# Designing a minibinder against a bacterial CoA pyrophosphatase

This site on a bacterial CoA pyrophosphatase poses a mixed chemical problem. Aromatic and aliphatic side chains lie alongside charged arginines and loops with exposed backbone, so a binder must cover greasy surfaces while providing partners for polar groups.

Target sequence: MSDSVATSEEIAQSTLTEAAVLVPVFRDPAGVLRVILVLRGPGGPHGGQIGLPGGRRESSDPDSRAAALREAQEEIGLDPDSVDVLAELDSVETASTGFRIIPFLARVNRLPSNWILQESELAEIYEEAIDDLLLSDRRSIETWQLPHWSGPREIPFVWLRGHKLWGATYRILDSVLPRVLAGEWAF

Starting binder, 63 residues: RFPFFYIDVQDPAFEKEIEASRALPPEEQREEYRKLWADLLAGMRELGLISMTPEQIEAAVSR

Backbone model:
């Protein structure tokens, strides 16, 4: 194995598959801050999970920001010209599954009249009130034991429309949504 | 096309197992990854965290 071109830290990061997601936020006509979430379809590797629009960076993407916008357009029909990217957020690494996920906070200035769902990948699209996602009675911790874990682990999640929002999506949203509500960015 | 980024496994023994697999030849890495991922998805299915059939799991991990 050759490692002649980069530091150990750079090599470790470069072996992870780069992925980008969009955290698309808008203020509805009643003034409520909402985030767009997707329910992944049962025909894909994450069937039944709540996620953000996004996916792997491709060689045709000039950067991860472009990847996030391209994936959002492909998956939910979000026009990149209707979106202002406000911040690149801290990446989340899923080292055990091989991804480095770069989230981008985005203001959606114009919603499409109807979402264009990529049915091969998505089952539903949600416009969730950010306040609701942070309610204590929507949040819980359960003990799970999955194969190959050394033992049971307490996993925090958000109940959403009969699904558990957890894992990398939970970490991204738990970090950024309180800051959105605190007014760190304009929407 | 679907990234496997929703499963956030923060288990040191599991991560050590994944880290060790990266020293394997590429064909062995792919097989080890497929086995680990299939096990994880099957476990998530049993917990009701995903709605994939066993056949869909096998198809997903074989990509």
């Amino acid at each position: 194995m050759s490692d002649s071109v980069a530091t150990s830290e750079e090599i470790a990061q470069s072996t992870l598959t780069e992925a980008a997601v969009l955290v698309p936020v808008f203020r509805d006509p009643a003034g409520v801050l909402r985030v767009i979430l997707v329910l992944r379809g049962p025909g894909g590797p994450h069937g039944g999970q709540i996620g953000l629009p996004g996916g792997r960076r491709e060689s045709s993407d000039p950067d991860s920001r472009a990847a996030a916008l391209r994936e959002a357009q492909e998956e939910i029909g979000l026009d990149p010209d209707s979106v202002d990217v406000l911040a690149e957020l801290d990446s989340v690494e899923t080292a055990s599954t091989g991804f480095r996920i770069i989230p981008f906070l985005a203001r959606v200035n114009r919603l499409p009249s109807n979402w264009i769902l990529q049915e091969s990948e998505l089952a539903e699209i949600y416009e969730e009130a950010i306040d609701d996602l942070l309610l204590s009675d929507r949040r819980s911790i359960e003990t799970w034991q999955l194969p190959h874990w050394s033992g049971p682990r307490e996993i925090p999640f958000v109940w959403l429309r009969g699904h558990k929002l957890w894992g990398a999506t939970y970490r991204i949203l738990d970090s950024v949504l309180p800051r959105v509500l605190a007014g760190e960015w304009a929407f | 096309r679907f990234p496997f980024f929703y499963i956030d496994v923060q288990d040191p023994a599991f991560e050590k197992e994944i880290e060790a697999s990266r020293a394997l030849p590429p064909e062995e890495q792919r097989e080890e990854y497929r086995k680990l991922w299939a096990d994880l998805l099957a476990g998530m299915r049993e917990l009701g965290l995903i709605s994939m059939t066993p056949e869909q799991i096998e198809a997903a991990v074989s990509r």

All structures here are computed, and each outcome reflects a prediction about the interface, not a measured affinity. Every replacement is made in the binder, and each variant is built from and compared with the incumbent, the best design so far.

## 1. L36I and L49V

What happens with isoleucine at position 36 in the binder's second helix and valine at position 49 in the following loop?

Result: The modelled interface improves, and this variant becomes the incumbent. The partners stay the same: binder I36 rests against target H148, and binder V49 against target W144 and W166. Both new side chains branch closer to the backbone and may fit these rings better, but this variant cannot separate their effects.

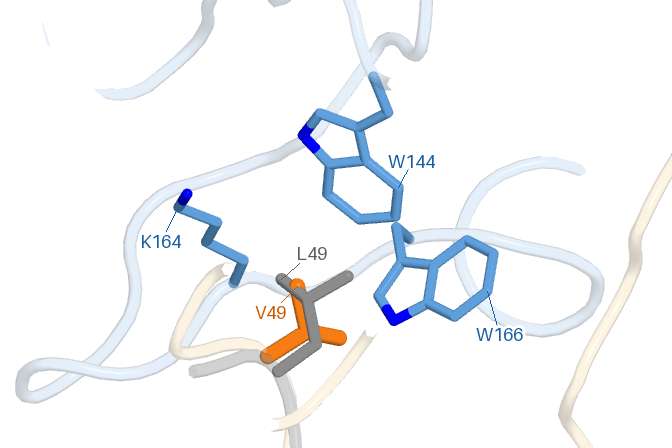
L49V near target W144, K164 and W166, with the old side chain gray, the new one orange and target residues blue. In every panel, a dashed line is a polar contact in that particular model; the text follows the consensus of the predictions, so the two can differ.

## 2. F5W

How does a larger ring fare at position 5, in the binder's opening loop?

Result: The modelled interface is essentially unchanged, so the incumbent stays. Like phenylalanine, tryptophan nestles against target V21, F99 and I101. It also reaches target G55, but the backbone hydrogen bond to target H46 disappears. This hydrophobic patch seems to accept either ring.

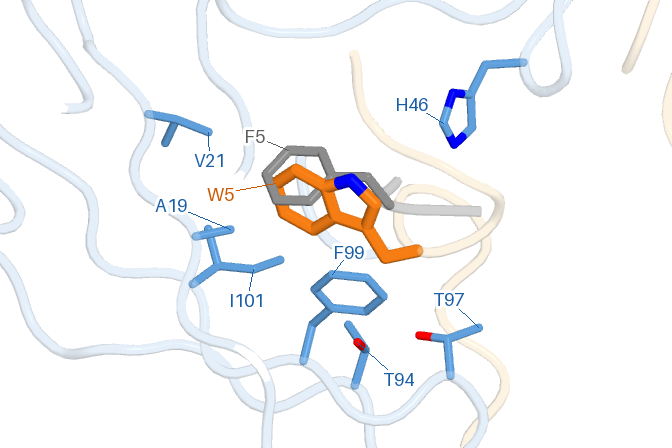
F5W among target A19, V21, H46, F99 and I101.

## 3. F5W and I18V

What if that tryptophan comes with a smaller side chain in the binder's first helix?

Result: Again the modelled interface holds level, and neither replacement is kept. Binder W5 retains the backbone bond to target H46 and extends to G54 and G55, while leaving V21. Binder V18 touches target S96 just as isoleucine does, suggesting that the extra carbon contributes little here.

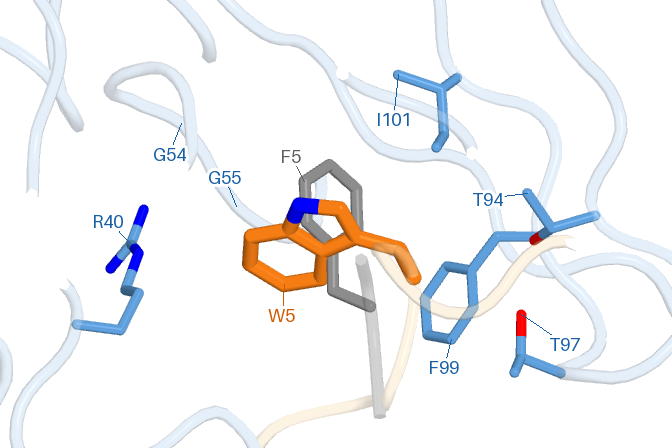
F5W with target G54, G55, F99 and I101.

## 4. F5W and D8E

What comes of pairing the tryptophan with a longer acid in the same loop?

Result: There is no clear change in the modelled interface, and the incumbent stands. Binder W5 spreads across target A19, V21, G54, G55, F99 and I101. Binder E8 gives up aspartate's contacts with target G167 and A168 but preserves the salt bridge to target R171, which either acid can evidently reach.

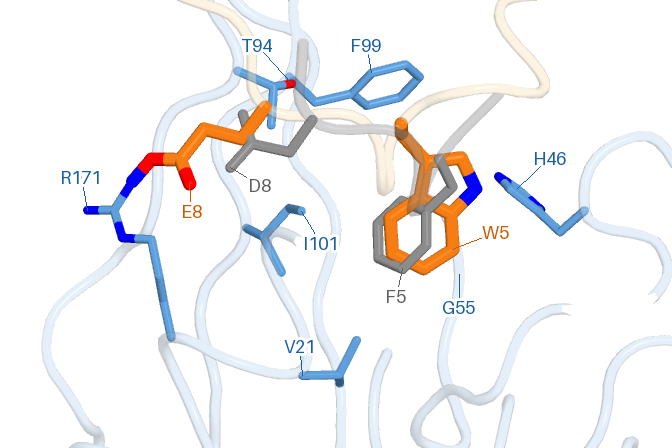
F5W and D8E with target V21, G55, F99, I101 and R171.

## 5. V49L

What does restoring leucine at binder position 49 do?

Result: The modelled interface deteriorates, so valine stays. Both residues touch target W144 and W166, but with leucine, binder Y6 loses a hydrogen bond to the backbone of target L52, and binder F14 and L40 lose contacts too. This single reversal supports a role for valine in the first variant, perhaps because its compact shape lets the rest of the binder settle.

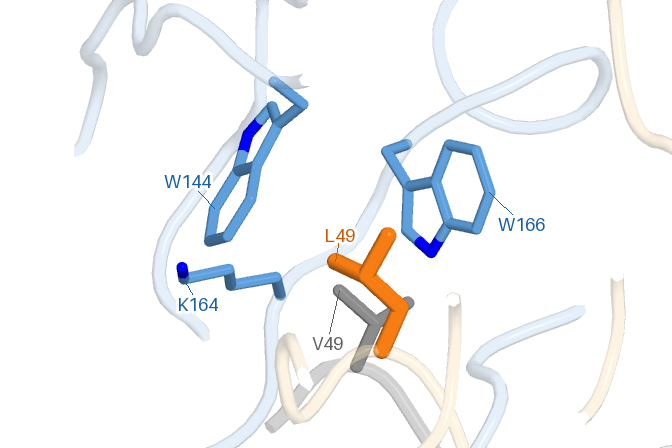
V49L beside target W144, K164 and W166.

## 6. F4L

How does the binder's opening loop respond to exchanging a ring for an aliphatic side chain?

Result: The modelled interface fares about the same, and F4 is retained. Leucine still meets target P45 but no longer reaches T97, and a few hydrophobic contacts elsewhere lapse. A ring at this position appears dispensable.

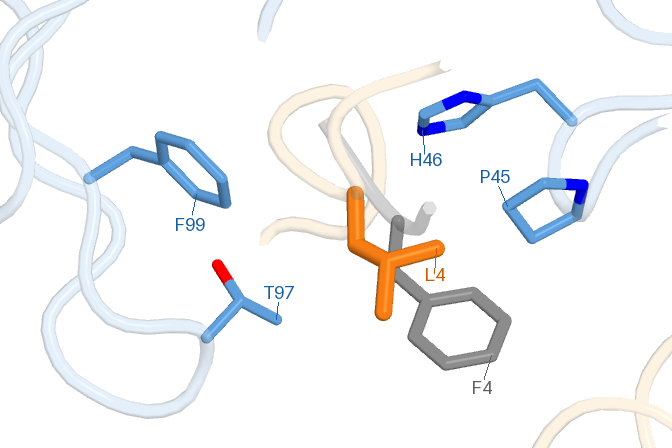
F4L near target P45, H46, T97 and F99.

## 7. E17N

What follows when an acid in the binder's first helix becomes a shorter, neutral amide?

Result: This replacement makes the modelled interface deteriorate and is dropped. Binder E17 lies against target H148 and hydrogen-bonds to it, whereas asparagine finds no lasting partner. Lost reach is a likely cause, though lost charge could also matter.

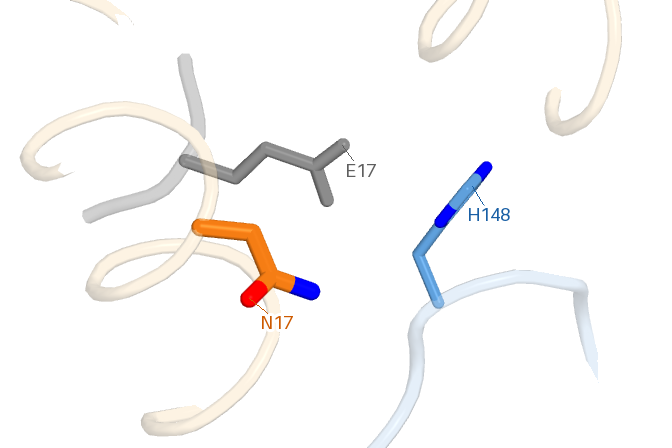
E17N and target H148.

## 8. P3R

What is the effect of swapping a rigid proline near the binder's N-terminus for a flexible arginine?

Result: The modelled interface neither gains nor loses appreciably, so proline remains. Binder R3 keeps the contact with target P45 and adds a backbone hydrogen bond to target H46. Its charge finds no salt-bridge partner, which may explain the indifference.

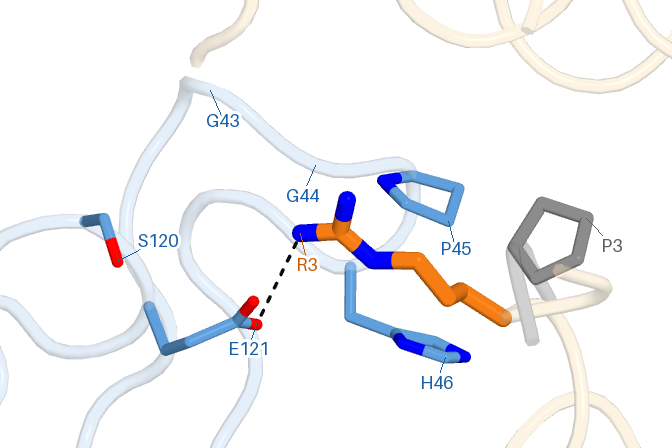
P3R near target G44, P45, H46 and E121.

## 9. F5W and I7L

How does tryptophan at binder position 5 combine with leucine two residues along the loop?

Result: Together they improve the modelled interface, and both enter the incumbent. Binder W5 again covers the patch from target A19 and V21 to F99 and I101. Where binder I7 only grazes its neighbours, L7 settles against target T97 and W166. Since F5W alone makes no difference, leucine's shape probably matters, either by itself or together with the tryptophan.

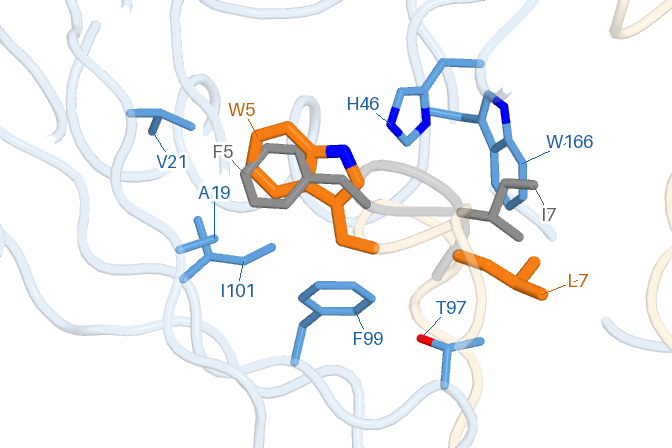
F5W and I7L with target A19, V21, T97, F99, I101 and W166.

## 10. F14L

What happens when leucine takes the place of a ring in the binder's first helix?

Result: The modelled interface improves, and L14 is carried forward. It preserves phenylalanine's contacts with target S96 and H148 and adds a hydrogen bond between its own backbone and that of H148. Binder I18 also regains target S96, although some contacts elsewhere fade. The smaller side chain may let the helix sit closer to the target's loops.

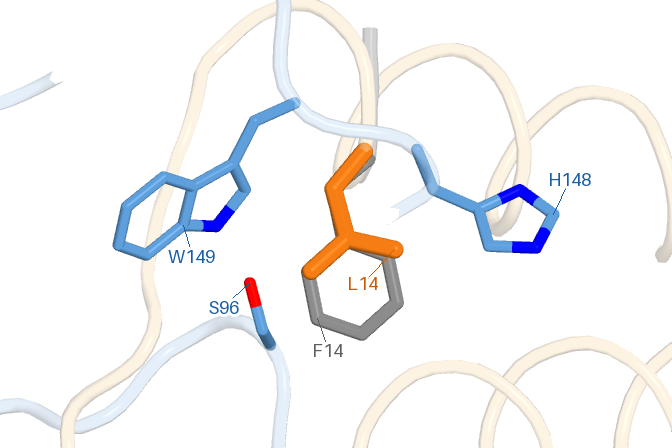
F14L with target S96, H148 and W149.

## 11. D8E

How does the longer acid perform by itself in the current binder?

Result: Little changes in the modelled interface, and aspartate stays. Binder E8 keeps the contact with target G167 and the salt bridge to R171, while adding packing against A168 and R171. The shared charge pairing seems to count for more than side-chain length.

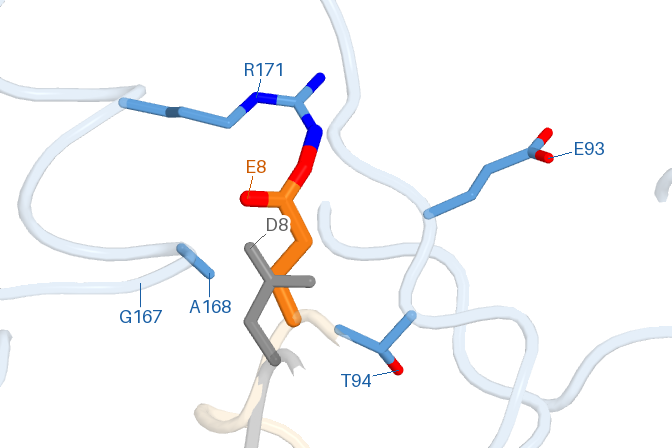
D8E near target G167, A168 and R171.

## 12. F4L and Y6E

What if two rings in the binder's opening loop give way to a leucine and an acid?

Result: The modelled interface comes out roughly even, leaving the incumbent in place. Binder L4 only brushes target P45. Binder Y6 lies against target R40, H46 and G51, whereas E6 turns to W166 and T169, hydrogen-bonding to the T169 side chain and the backbones of A168 and T169. These polar bonds may offset the lost aromatic packing.

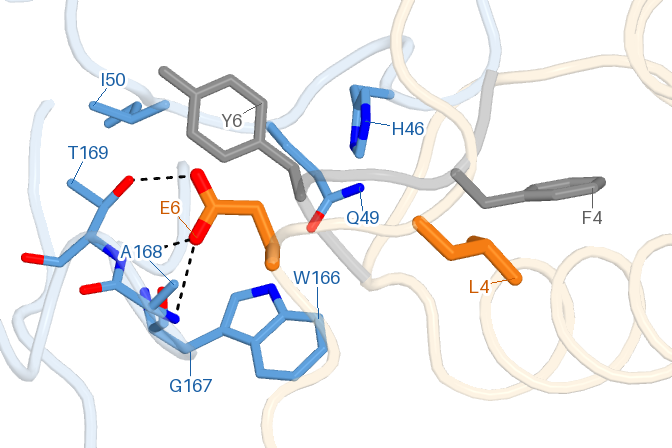
Y6E and F4L with target H46, W166, A168 and T169.

## 13. D8E and L40V

What does the longer acid do alongside a shorter hydrophobic residue in the binder's second helix?

Result: The modelled interface deteriorates, and both replacements are discarded. Binder V40 hardly reaches target L146, which leucine rests against. Binder E8 now touches target T94 and loses the salt bridge to R171. Because D8E alone is neutral in this incumbent, suspicion falls on L40V or on the combination.

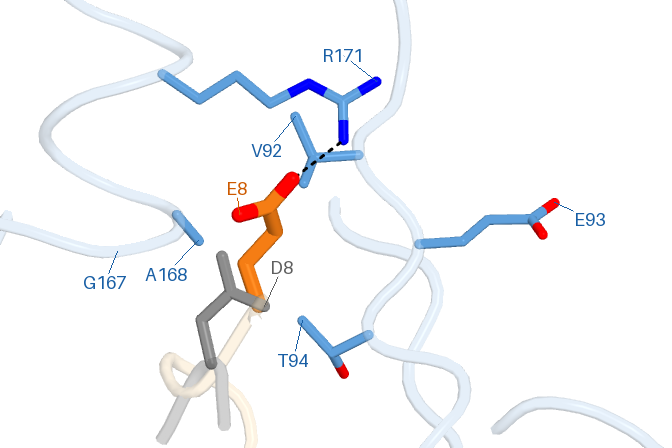
D8E near target T94, G167, A168 and R171.

## 14. Q10N and I50V

What comes of shortening both an amide and a hydrophobic side chain in the binder's loops?

Result: The modelled interface improves, making this variant the incumbent. Binder Q10 hydrogen-bonds to the backbone of target E93. Asparagine keeps that bond and also engages the backbones of target A95 and S96 and the S96 side chain. Binder V50 largely withdraws from target Q49, while binder V49 gains a backbone hydrogen bond to it. The richer polar network is a plausible cause, but neither replacement is tested alone.

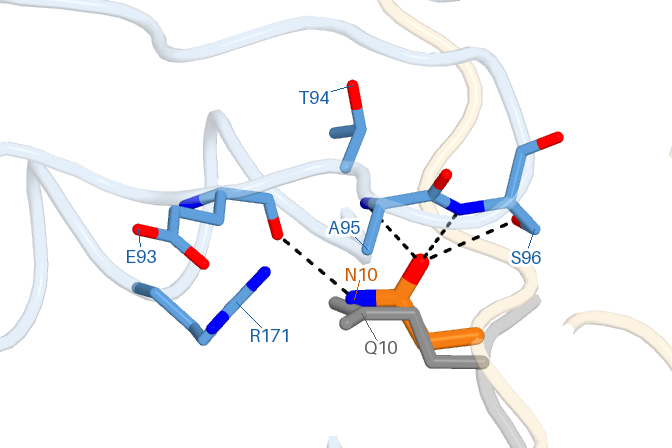
Q10N with target E93, T94, A95 and S96.

## 15. D8Q and D11H

What happens when glutamine and histidine replace the two aspartates in the binder's opening loop?

Result: The modelled interface deteriorates sharply, and the incumbent is kept. Binder Q8 loses the salt bridge to target R171 and the hydrogen bond to the A168 backbone. Binder H11 still touches target W149, S150 and R153, but without the salt bridge to R153 or the hydrogen bonds to S150. The binder also shifts position. The acids probably anchor the loop, though their separate contributions are unresolved.

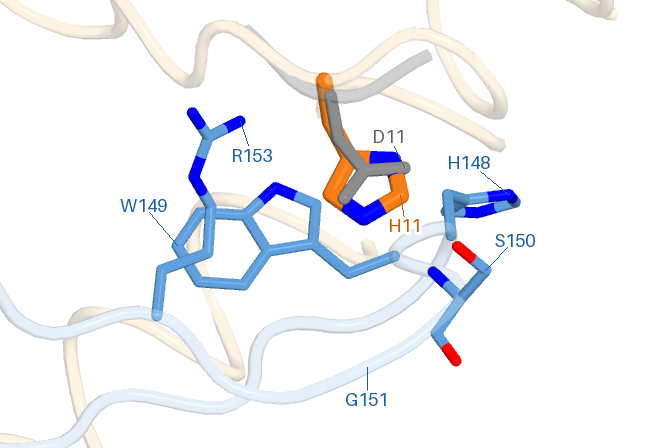
D11H beside target W149, S150 and R153.

## What the target asks of a binder

The best design is variant 14, which carries F5W, I7L, Q10N, F14L, L36I, L49V and I50V. Its modelled interface is much better than the starting one and is predicted with confidence.

Final binder: RFPFWYLDVNDPALEKEIEASRALPPEEQREEYRKIWADLLAGMRELGVVSMTPEQIEAAVSR

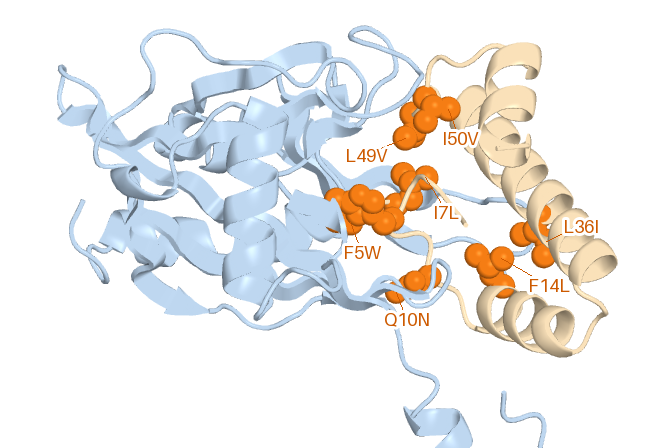
The final complex, with the target pale blue, the binder pale orange and side chains that differ from the start as orange spheres.

The predictions favor a binder loop that combines charge pairing with hydrophobic packing. Acids at positions 8 and 11 meet target R171 and R153, and asparagine at 10 suits the backbone around target E93 to S96. An aromatic ring at 5 covers target V21, F99 and I101, with leucine at 7 against target W166. Binder positions 3, 4, 6 and 18 tolerate the alternatives tried.

Beyond that loop, the predictions favor binder L14 and E17 beside target H148, binder L40 against target L146, and compact binder V49 against target W144 and W166. They argue against removing both loop acids, exchanging E17 for asparagine, restoring leucine at 49, or shortening L40, at least in combination with D8E.